Engineer: What is the target?

Analyst: A DUF1801 domain-containing protein from Bacteroidota, possibly one domain of a longer chain.

Engineer: We start with a 65-residue minibinder and this target sequence: MRNDTLFSTVEAYWAAQPSQTLPRLLELRAFILEVAPQAEERINYNIPAYALVPGGKRDQQILIAGYARHVGFYPSPAVISHFAQELAGYEQGKGSVQFSIQDALPRDLILRMVRYRMERLEKEGK

The binder's starting sequence is: MLKFKNKEEQAKYLEKALLIFASQAKERIERMKKAGKSSKEIRAVLKKMLKRLKELIKEAEKGLQ

The two are predicted to dock like this:
């Protein structure tokens, strides 16, 4: 039903999230902005996207999404691969990991994943 | 495009959006104060947040019309 809703702003996205999911999603957002305060916040692929360089496209973005019982974190395939051992207890895909809304987010792990992504982008730009 | 079946659904959406906005504004002010940001800097951030809230309200109004 809400899968057909198109969002133009992150504010509209937050308002559409399930009440049980929103707190975890905003916490995940806060961790990203803690590491990358310069990140550009916008909608891409109909979910919140954080461009880590000015004007960054999908390959320079971290995305997040809210669902009924979990939040999705999309830091890139390279980040997921690098942290594979520490992510073993989580449901994951090639470029994604899911965190249950019933559990605390692994703050330190998420911060390190965002820092790693930032470091890789800096090296690739040099 | 946001679409609502009726005015009651639209009002519930707007109420939720306002509550989230208030919480995010409070959090932002607290963080900026802890970081030693000036009143001018805090006002600028809040102005941008208000601009996006106004856009959300306009989109919600279109979703009923």
């Amino acid at each position: 039903m809400r899968n057909d809703t198109l969002f133009s702003t992150v504010e509209a996205y937050w308002a559409a999230q399930p009440s049980q999911t929103l707190p975890r999603l905003l916490e995940l957002r806060a961790f990203i902005l803690e590491v990358a305060p310069q990140a550009e916040e916008r909608i891409n692929y109909n979910i919140p996207a954080y461009a880590l360089v000015p004007g960054g496209k999908r390959d320079q973005q971290i995305l997040i999404a809210g669902y009924a019982r979990h939040v999705g974190f999309y830091p890139s395939p390279a980040v997921i691969s690098h942290f594979a051992q520490e992510l073993a207890g989580y449901e994951q895909g090639k470029g994604s990991v899911q965190f249950s809304i019933q559990d605390a987010l692994p703050r330190d792990l998420i911060l390190r994943m965002v820092r790693y992504r930032m470091e890789r982008l800096e090296k690739e730009g040099k | 495009m946001l679409k609502f079946k009726n005015k009651e659904e639209q009002a519930k959406y707007l109420e939720k959006a306002l509550l989230i906005f208030a919480s995010q504004a409070k959090e932002r002010i607290e963080r900026m104060k802890k970081a030693g940001k000036s009143s001018k800097e805090i006002r600028a951030v809040l102005k941008k947040m208000l601009k996006r809230l106004k856009e959300l309200i306009k989109e919600a109004e279109k979703g009923l019309q």

Where is the site?

Analyst: It lies on the target's N-terminal helices and the adjoining loops and strand, mixing nonpolar residues such as W14 and L22 with charged ones such as E11. The binder's first helix presents Y13, K16, I20 and Q24, and its second R52, E55 and L56. All structures and binding changes here are computed, with none confirmed by measurement.

Engineer: Taking that binder as the baseline, do L2I and Y13W together push predicted affinity up or down?

Analyst: Down. Binder Y13 rests on target A15, while L2, in the N-terminal loop, grazes target T5. The mutant has no reliable pose. Tryptophan may be too bulky there, but the two mutations can't be judged separately.

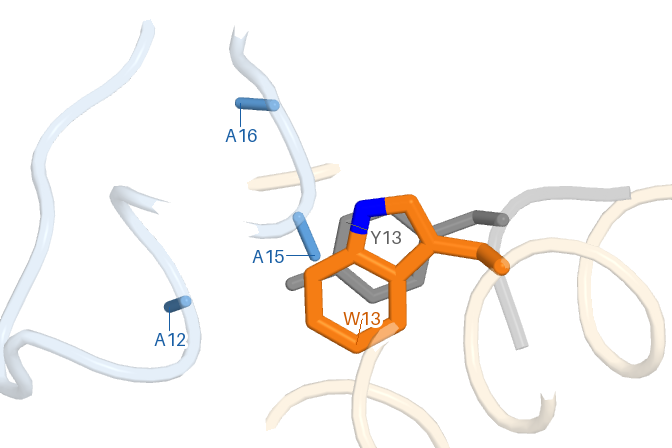
Y13W beside target A12, A15 and A16, with the old side chain gray, the new one orange and target residues blue. Dashes in these pictures mark polar contacts in a single prediction; the text goes by what most predictions agree on, which may be fewer bonds.

Engineer: How would L2R with L56H change engagement with the target?

Analyst: It weakens predicted engagement. Binder L56 lies against target E11 and A12, and L2 brushes target T5. With both leucines replaced by polar residues, the binder can't be placed confidently. Either mutation could be responsible.

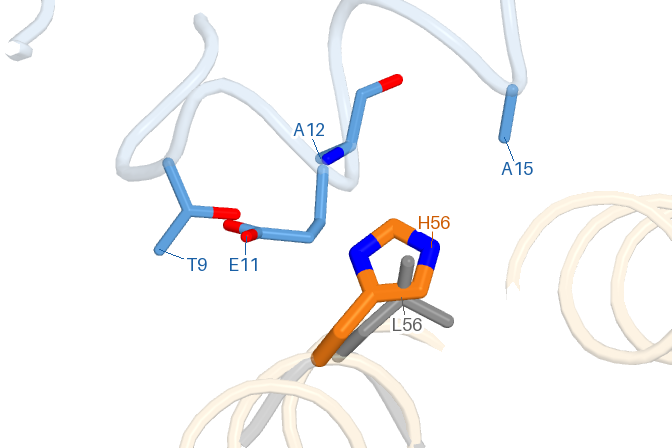
L56H, overlaid on the baseline pose, near target T9, E11, A12 and A15.

Engineer: Classify Q24L for interface affinity: enhancing, neutral or detrimental?

Analyst: Strongly enhancing, by prediction. Glutamine packs only against target W14, whereas leucine also reaches L26 and R29. A nonpolar side chain probably suits this patch of ring and aliphatic carbon better than an amide. Binder K37 also gains contact with target Q38, and binder R52 a hydrogen bond to the target's E41 backbone. Q24L enters the baseline.

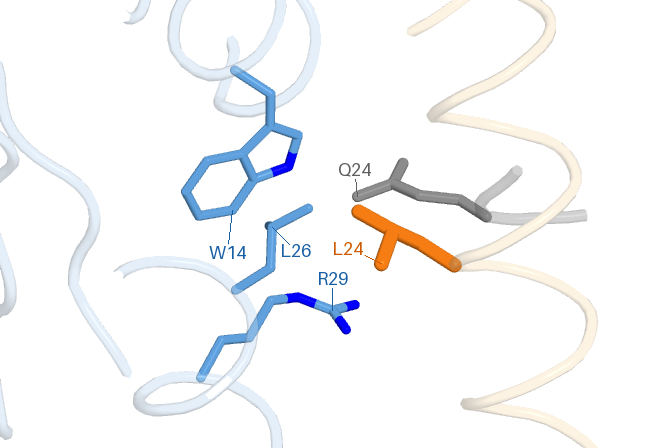
Q24L with target W14, L26 and R29.

Engineer: Does I20V make a better or a worse binder?

Analyst: A worse one, as modelled. Isoleucine spans target W14 and L22, but valine, one carbon shorter, keeps only W14. The pose shifts: binder Y13 and K16 pick up target A16 and L22 respectively, while binder R28 loses target L33 and its hydrogen bond to P37. The extra reach seems to help seat the helix.

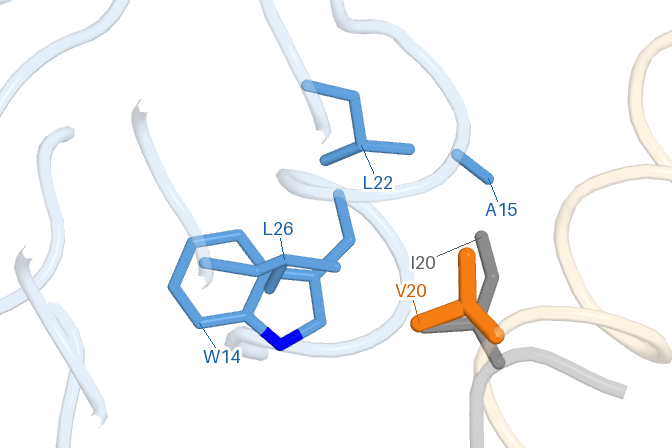
I20V with target W14, A15, L22 and L26.

Engineer: Which way do F21L and R28Q, both in the first helix, move affinity?

Analyst: Sharply down, the prediction says. Binder F21 only skims target E11. Binder R28 packs against target L33, hydrogen-bonds to the backbone of P37 and A39, and forms a salt bridge with E41, despite the like charge of target R29 nearby. No dependable pose emerges. Losing that network is a plausible cause, though F21L may contribute.

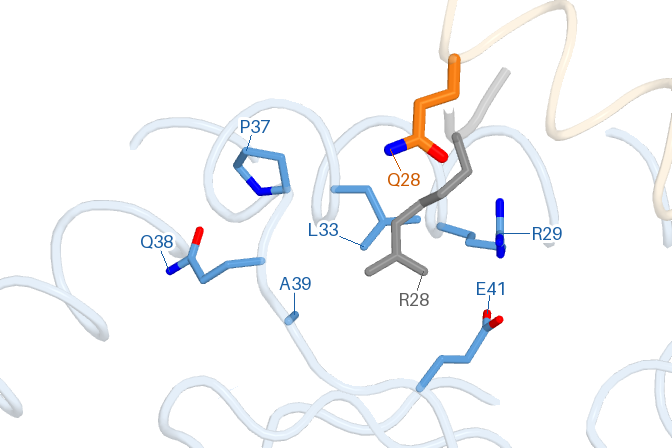
R28Q with target R29, L33, P37, A39 and E41.

Engineer: What does R28I alone do to engagement?

Analyst: It is predicted to weaken it greatly. Isoleucine can form neither arginine's hydrogen bonds nor its salt bridge, and merely grazes target R29. Binder R31, A35 and K37 also lose their contacts with target E34, P37 and Q38, which suggests this end of the helix loosens.

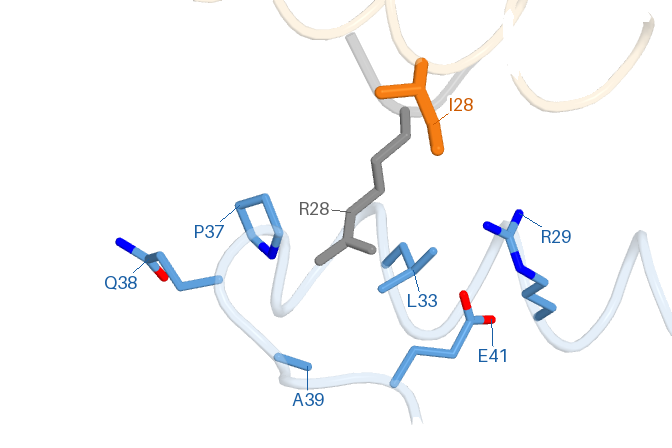
R28I with target R29, L33, P37, A39 and E41.

Engineer: Is K16F enhancing, neutral or detrimental?

Analyst: Highly detrimental in the model. Binder K16 lies against target A15 and hydrogen-bonds to its backbone. Phenylalanine's ring can't donate that bond, which may be why the design has no convincing pose.

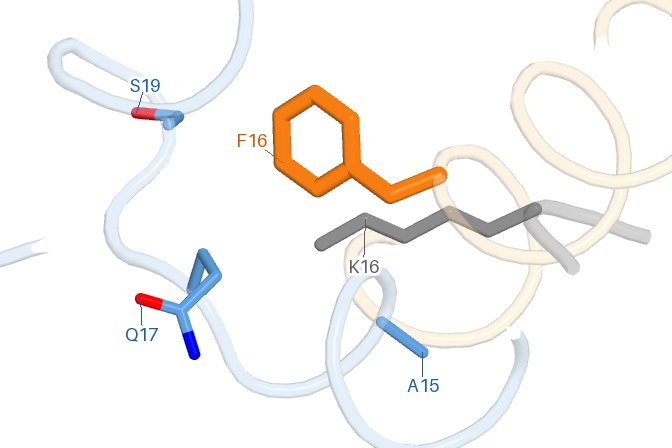
K16F with target A15, Q17 and S19.

Engineer: Is the binder better or worse with M1G?

Analyst: Better, by prediction. The binder's terminal methionine has no lasting contact, and glycine only brushes target T5 and L6. Elsewhere, binder Y13 gains packing with target A16, and binder F21 with target E11. A smaller, more flexible terminus may let the helix settle, though the contacts don't establish that. The baseline takes M1G.

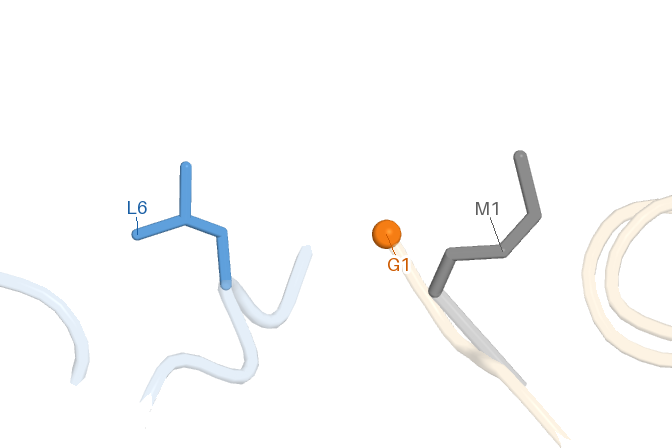
M1G near target L6.

Engineer: Does Y13K raise or lower affinity?

Analyst: It lowers predicted affinity steeply. Binder Y13 now packs against target M1, A12, A15 and A16, and hydrogen-bonds to the A12 backbone. With lysine, the pose becomes uncertain. Tyrosine's flat ring probably covers these small nonpolar residues in a way a flexible, charged chain can't.

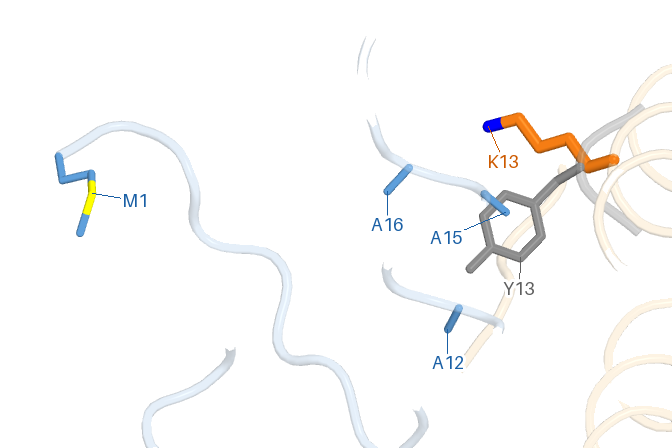
Y13K with target M1, A12, A15 and A16.

Engineer: How does engagement respond to L24R?

Analyst: It is much weaker as modelled. Leucine's packing against target W14, L26 and R29 gives way to no reliable placement at all. Arginine would bring positive charge into a nonpolar patch beside target R29. Since glutamine also trails leucine, the position appears to favor a hydrophobic residue.

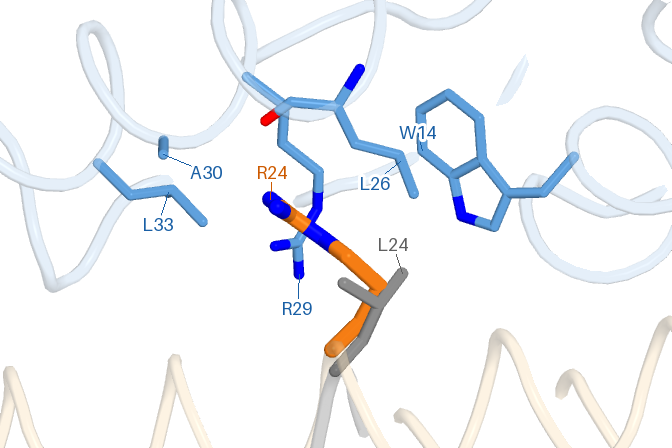
L24R, overlaid on the baseline pose, with target W14, L26, R29, A30 and L33.

Engineer: How would you classify K3R with L56A?

Analyst: Neutral, by prediction. In the binder's loop, K3 grazes target R2, and the arginine replacing it holds no contact. At binder position 56, alanine still packs against target E11 and A12, so leucine's bulk seems dispensable. Neither mutation is kept.

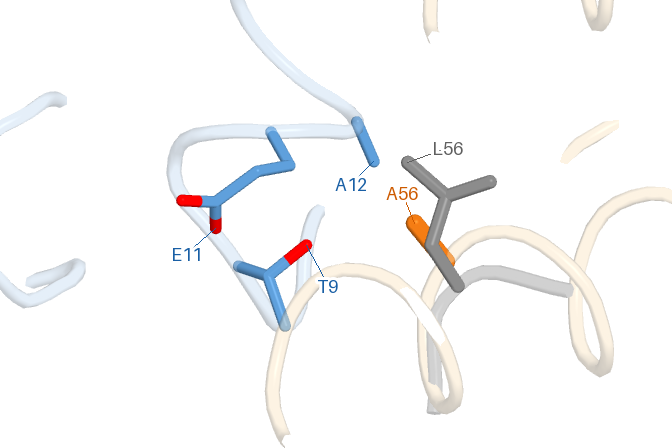
L56A with target T9, E11 and A12.

Engineer: Do K37Y and L50K give a better or a worse binder?

Analyst: A better one, as computed. Binder K37, in the loop between the helices, only just reaches target P37 and Q38. Tyrosine packs against both and hydrogen-bonds to Q38, and aromatic rings often sit well on proline. Binder position 50 has no stable target contact before or after. The contacts point to tyrosine, but no design separates the pair. Both join the baseline.

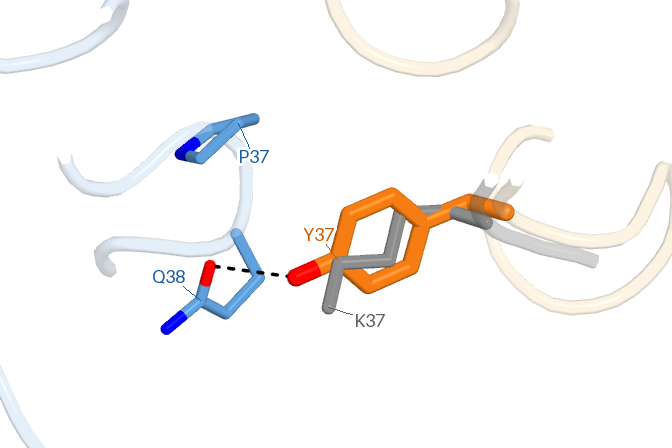
K37Y with target P37 and Q38.

Engineer: Does V45F send affinity up or down?

Analyst: Far down, in the prediction. Binder V45, in the second helix, has no persistent target contact, and phenylalanine just skims target Q38 and A39. The contacts don't explain so large a drop, though the ring might disturb the binder's own packing.

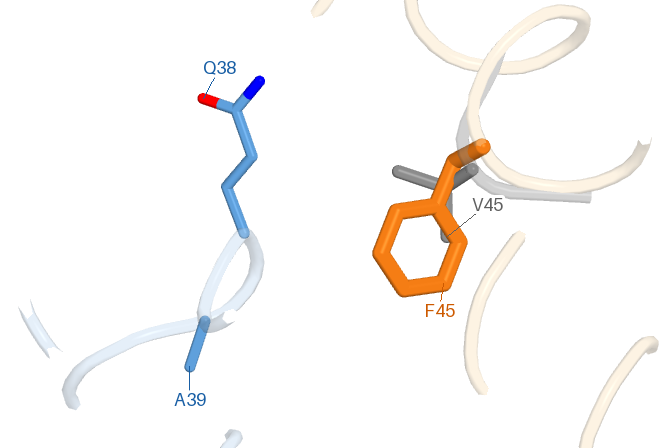
V45F near target Q38 and A39.

Engineer: How would L2Y with R52K alter engagement?

Analyst: It weakens predicted engagement severely. Binder L2 now packs against target M1 and F7. Binder R52 lies against target T9 and E11 and forms salt bridges with both E11 and E41. The mutant lacks a trustworthy pose. Lysine keeps the charge but may not span two carboxylates as arginine's broad guanidinium does. Tyrosine could equally be a poor fit.

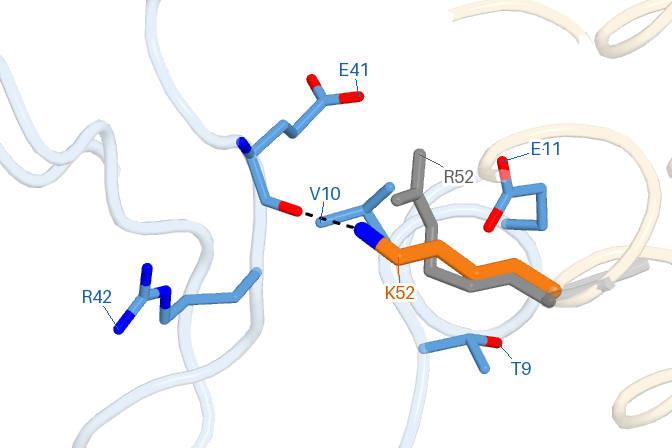
R52K with target T9, V10, E11, E41 and R42.

Engineer: Would you call K12A enhancing, neutral or detrimental?

Analyst: Neutral, as modelled. Neither lysine nor alanine at this first-helix position holds a target contact, which probably explains the tolerance. Binder M32 gains packing with target Q38, without a clear benefit. The baseline keeps K12.

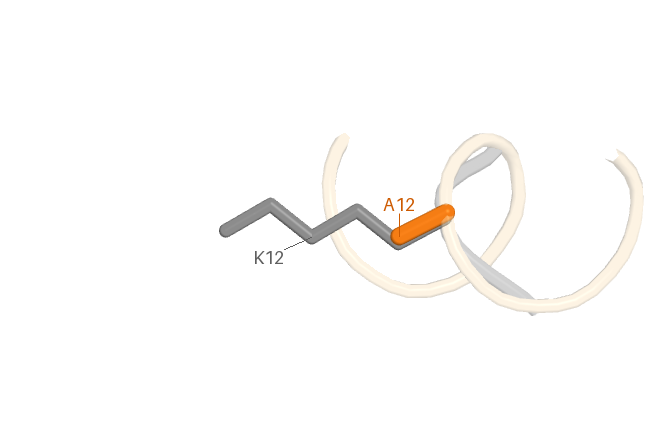
K12A, with no target residue close enough to be drawn.

Engineer: Better or worse with F4M and R28H?

Analyst: Much worse, by prediction. Binder F4 packs against target M1, a contact methionine doesn't hold. Histidine at 28 contacts target L33 and P37 and keeps the P37 backbone hydrogen bond, but loses the A39 bond and E41 salt bridge. Binder Y13 also loses target M1 and its bond to A12, and binder K16 its bond to target Q17. Both ends of the interface suffer, so neither mutation can be singled out.

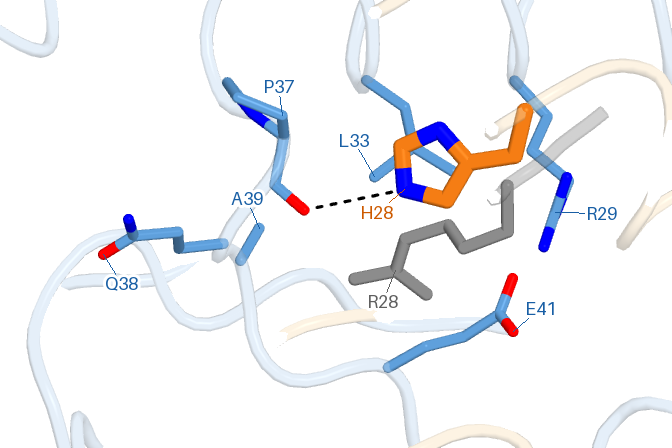
R28H with target R29, L33, P37, A39 and E41.

Engineer: In which direction does A17L push affinity?

Analyst: Down, by a large predicted margin. Binder A17 lightly touches target A15, and with leucine no credible pose is found. The first helix may lie too close to the target here to admit a larger side chain.

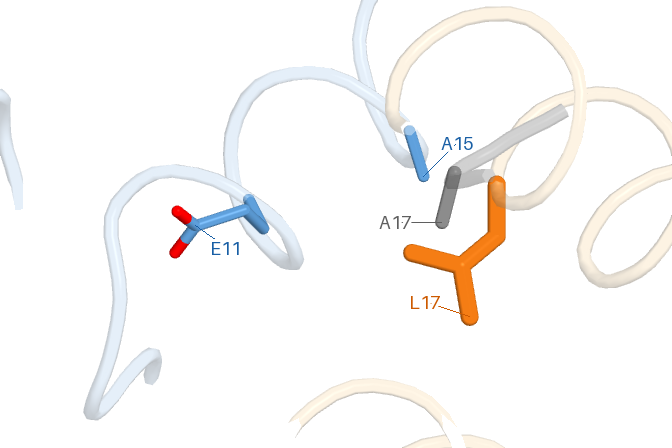
A17L with target E11 and A15.

Engineer: What effect does R28D have on engagement?

Analyst: It leaves predicted engagement about unchanged. Aspartate gives up arginine's contacts with target L33, P37, A39 and E41, but forms a salt bridge with target R29, previously a like-charged neighbor. Binder E27 loses its own bridge to R29, and binder R31 comes near that positive charge. Binder A35 loses target P37, and binder Y37 its bond to target Q38.

I infer that position 28 benefits from a charge that finds a partner, which glutamine, isoleucine and largely neutral histidine lack. The baseline retains arginine.

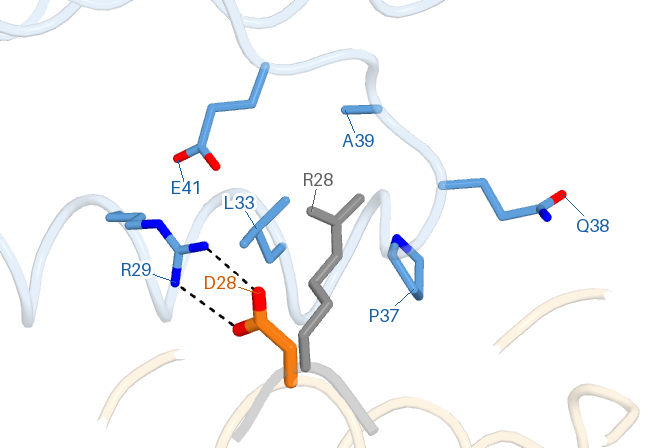
R28D with target R29, L33, P37, A39 and E41.

Engineer: Which class does E59S fall into?

Analyst: Neutral, the model suggests. Binder E59, in the second helix, brushes target L6 and S8, and serine makes no lasting contact. Binder Y37 loses its hydrogen bond to target Q38 at little apparent cost. Position 59 looks peripheral, and the mutation is not kept.

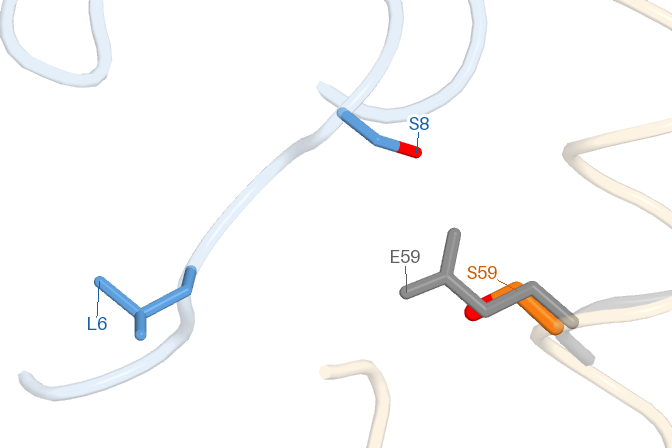
E59S near target L6 and S8.

Engineer: Which design is best overall?

Analyst: The one carrying M1G, Q24L, K37Y and L50K. It is predicted to bind far better than the starting design, with a confidently modelled interface. Its sequence is: GLKFKNKEEQAKYLEKALLIFASLAKERIERMKKAGYSSKEIRAVLKKMKKRLKELIKEAEKGLQ

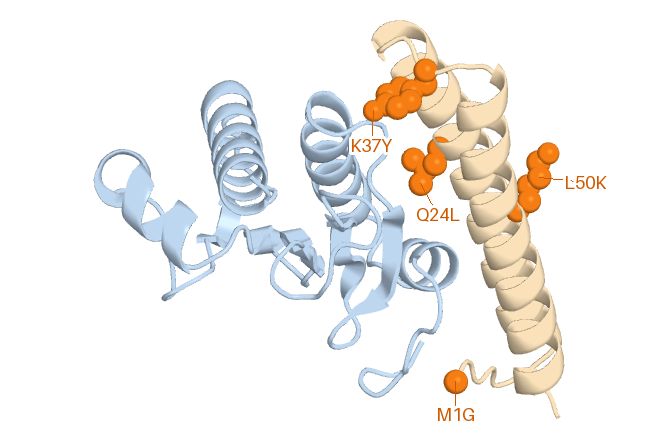
The final complex, with the target pale blue, the binder pale orange and side chains that differ from the start as orange spheres.

Engineer: What does this target want from a binder?

Analyst: The predictions favor a first helix with a hydrophobic center, where I20 and L24 cover target W14, L22 and L26. On one side, they favor tyrosine at 13 over the target's alanines, a hydrogen-bond donor such as lysine at 16, and a small residue at 17. On the other, position 28 needs a paired charge: arginine to target E41 and the nearby backbone, or aspartate to target R29.

In the second helix, binder R52 bridges target E11 and E41 and is worth keeping, although it is never changed alone. Glycine at binder position 1 is favored, as is tyrosine at 37 in combination with K50. Positions 12 and 59 tolerate small residues, as does 56 alongside K3R.

The predictions argue against shortening I20, putting lysine at 13, phenylalanine at 16 or a polar residue at 24, leaving 28 uncharged, and adding bulk at 17 or 45.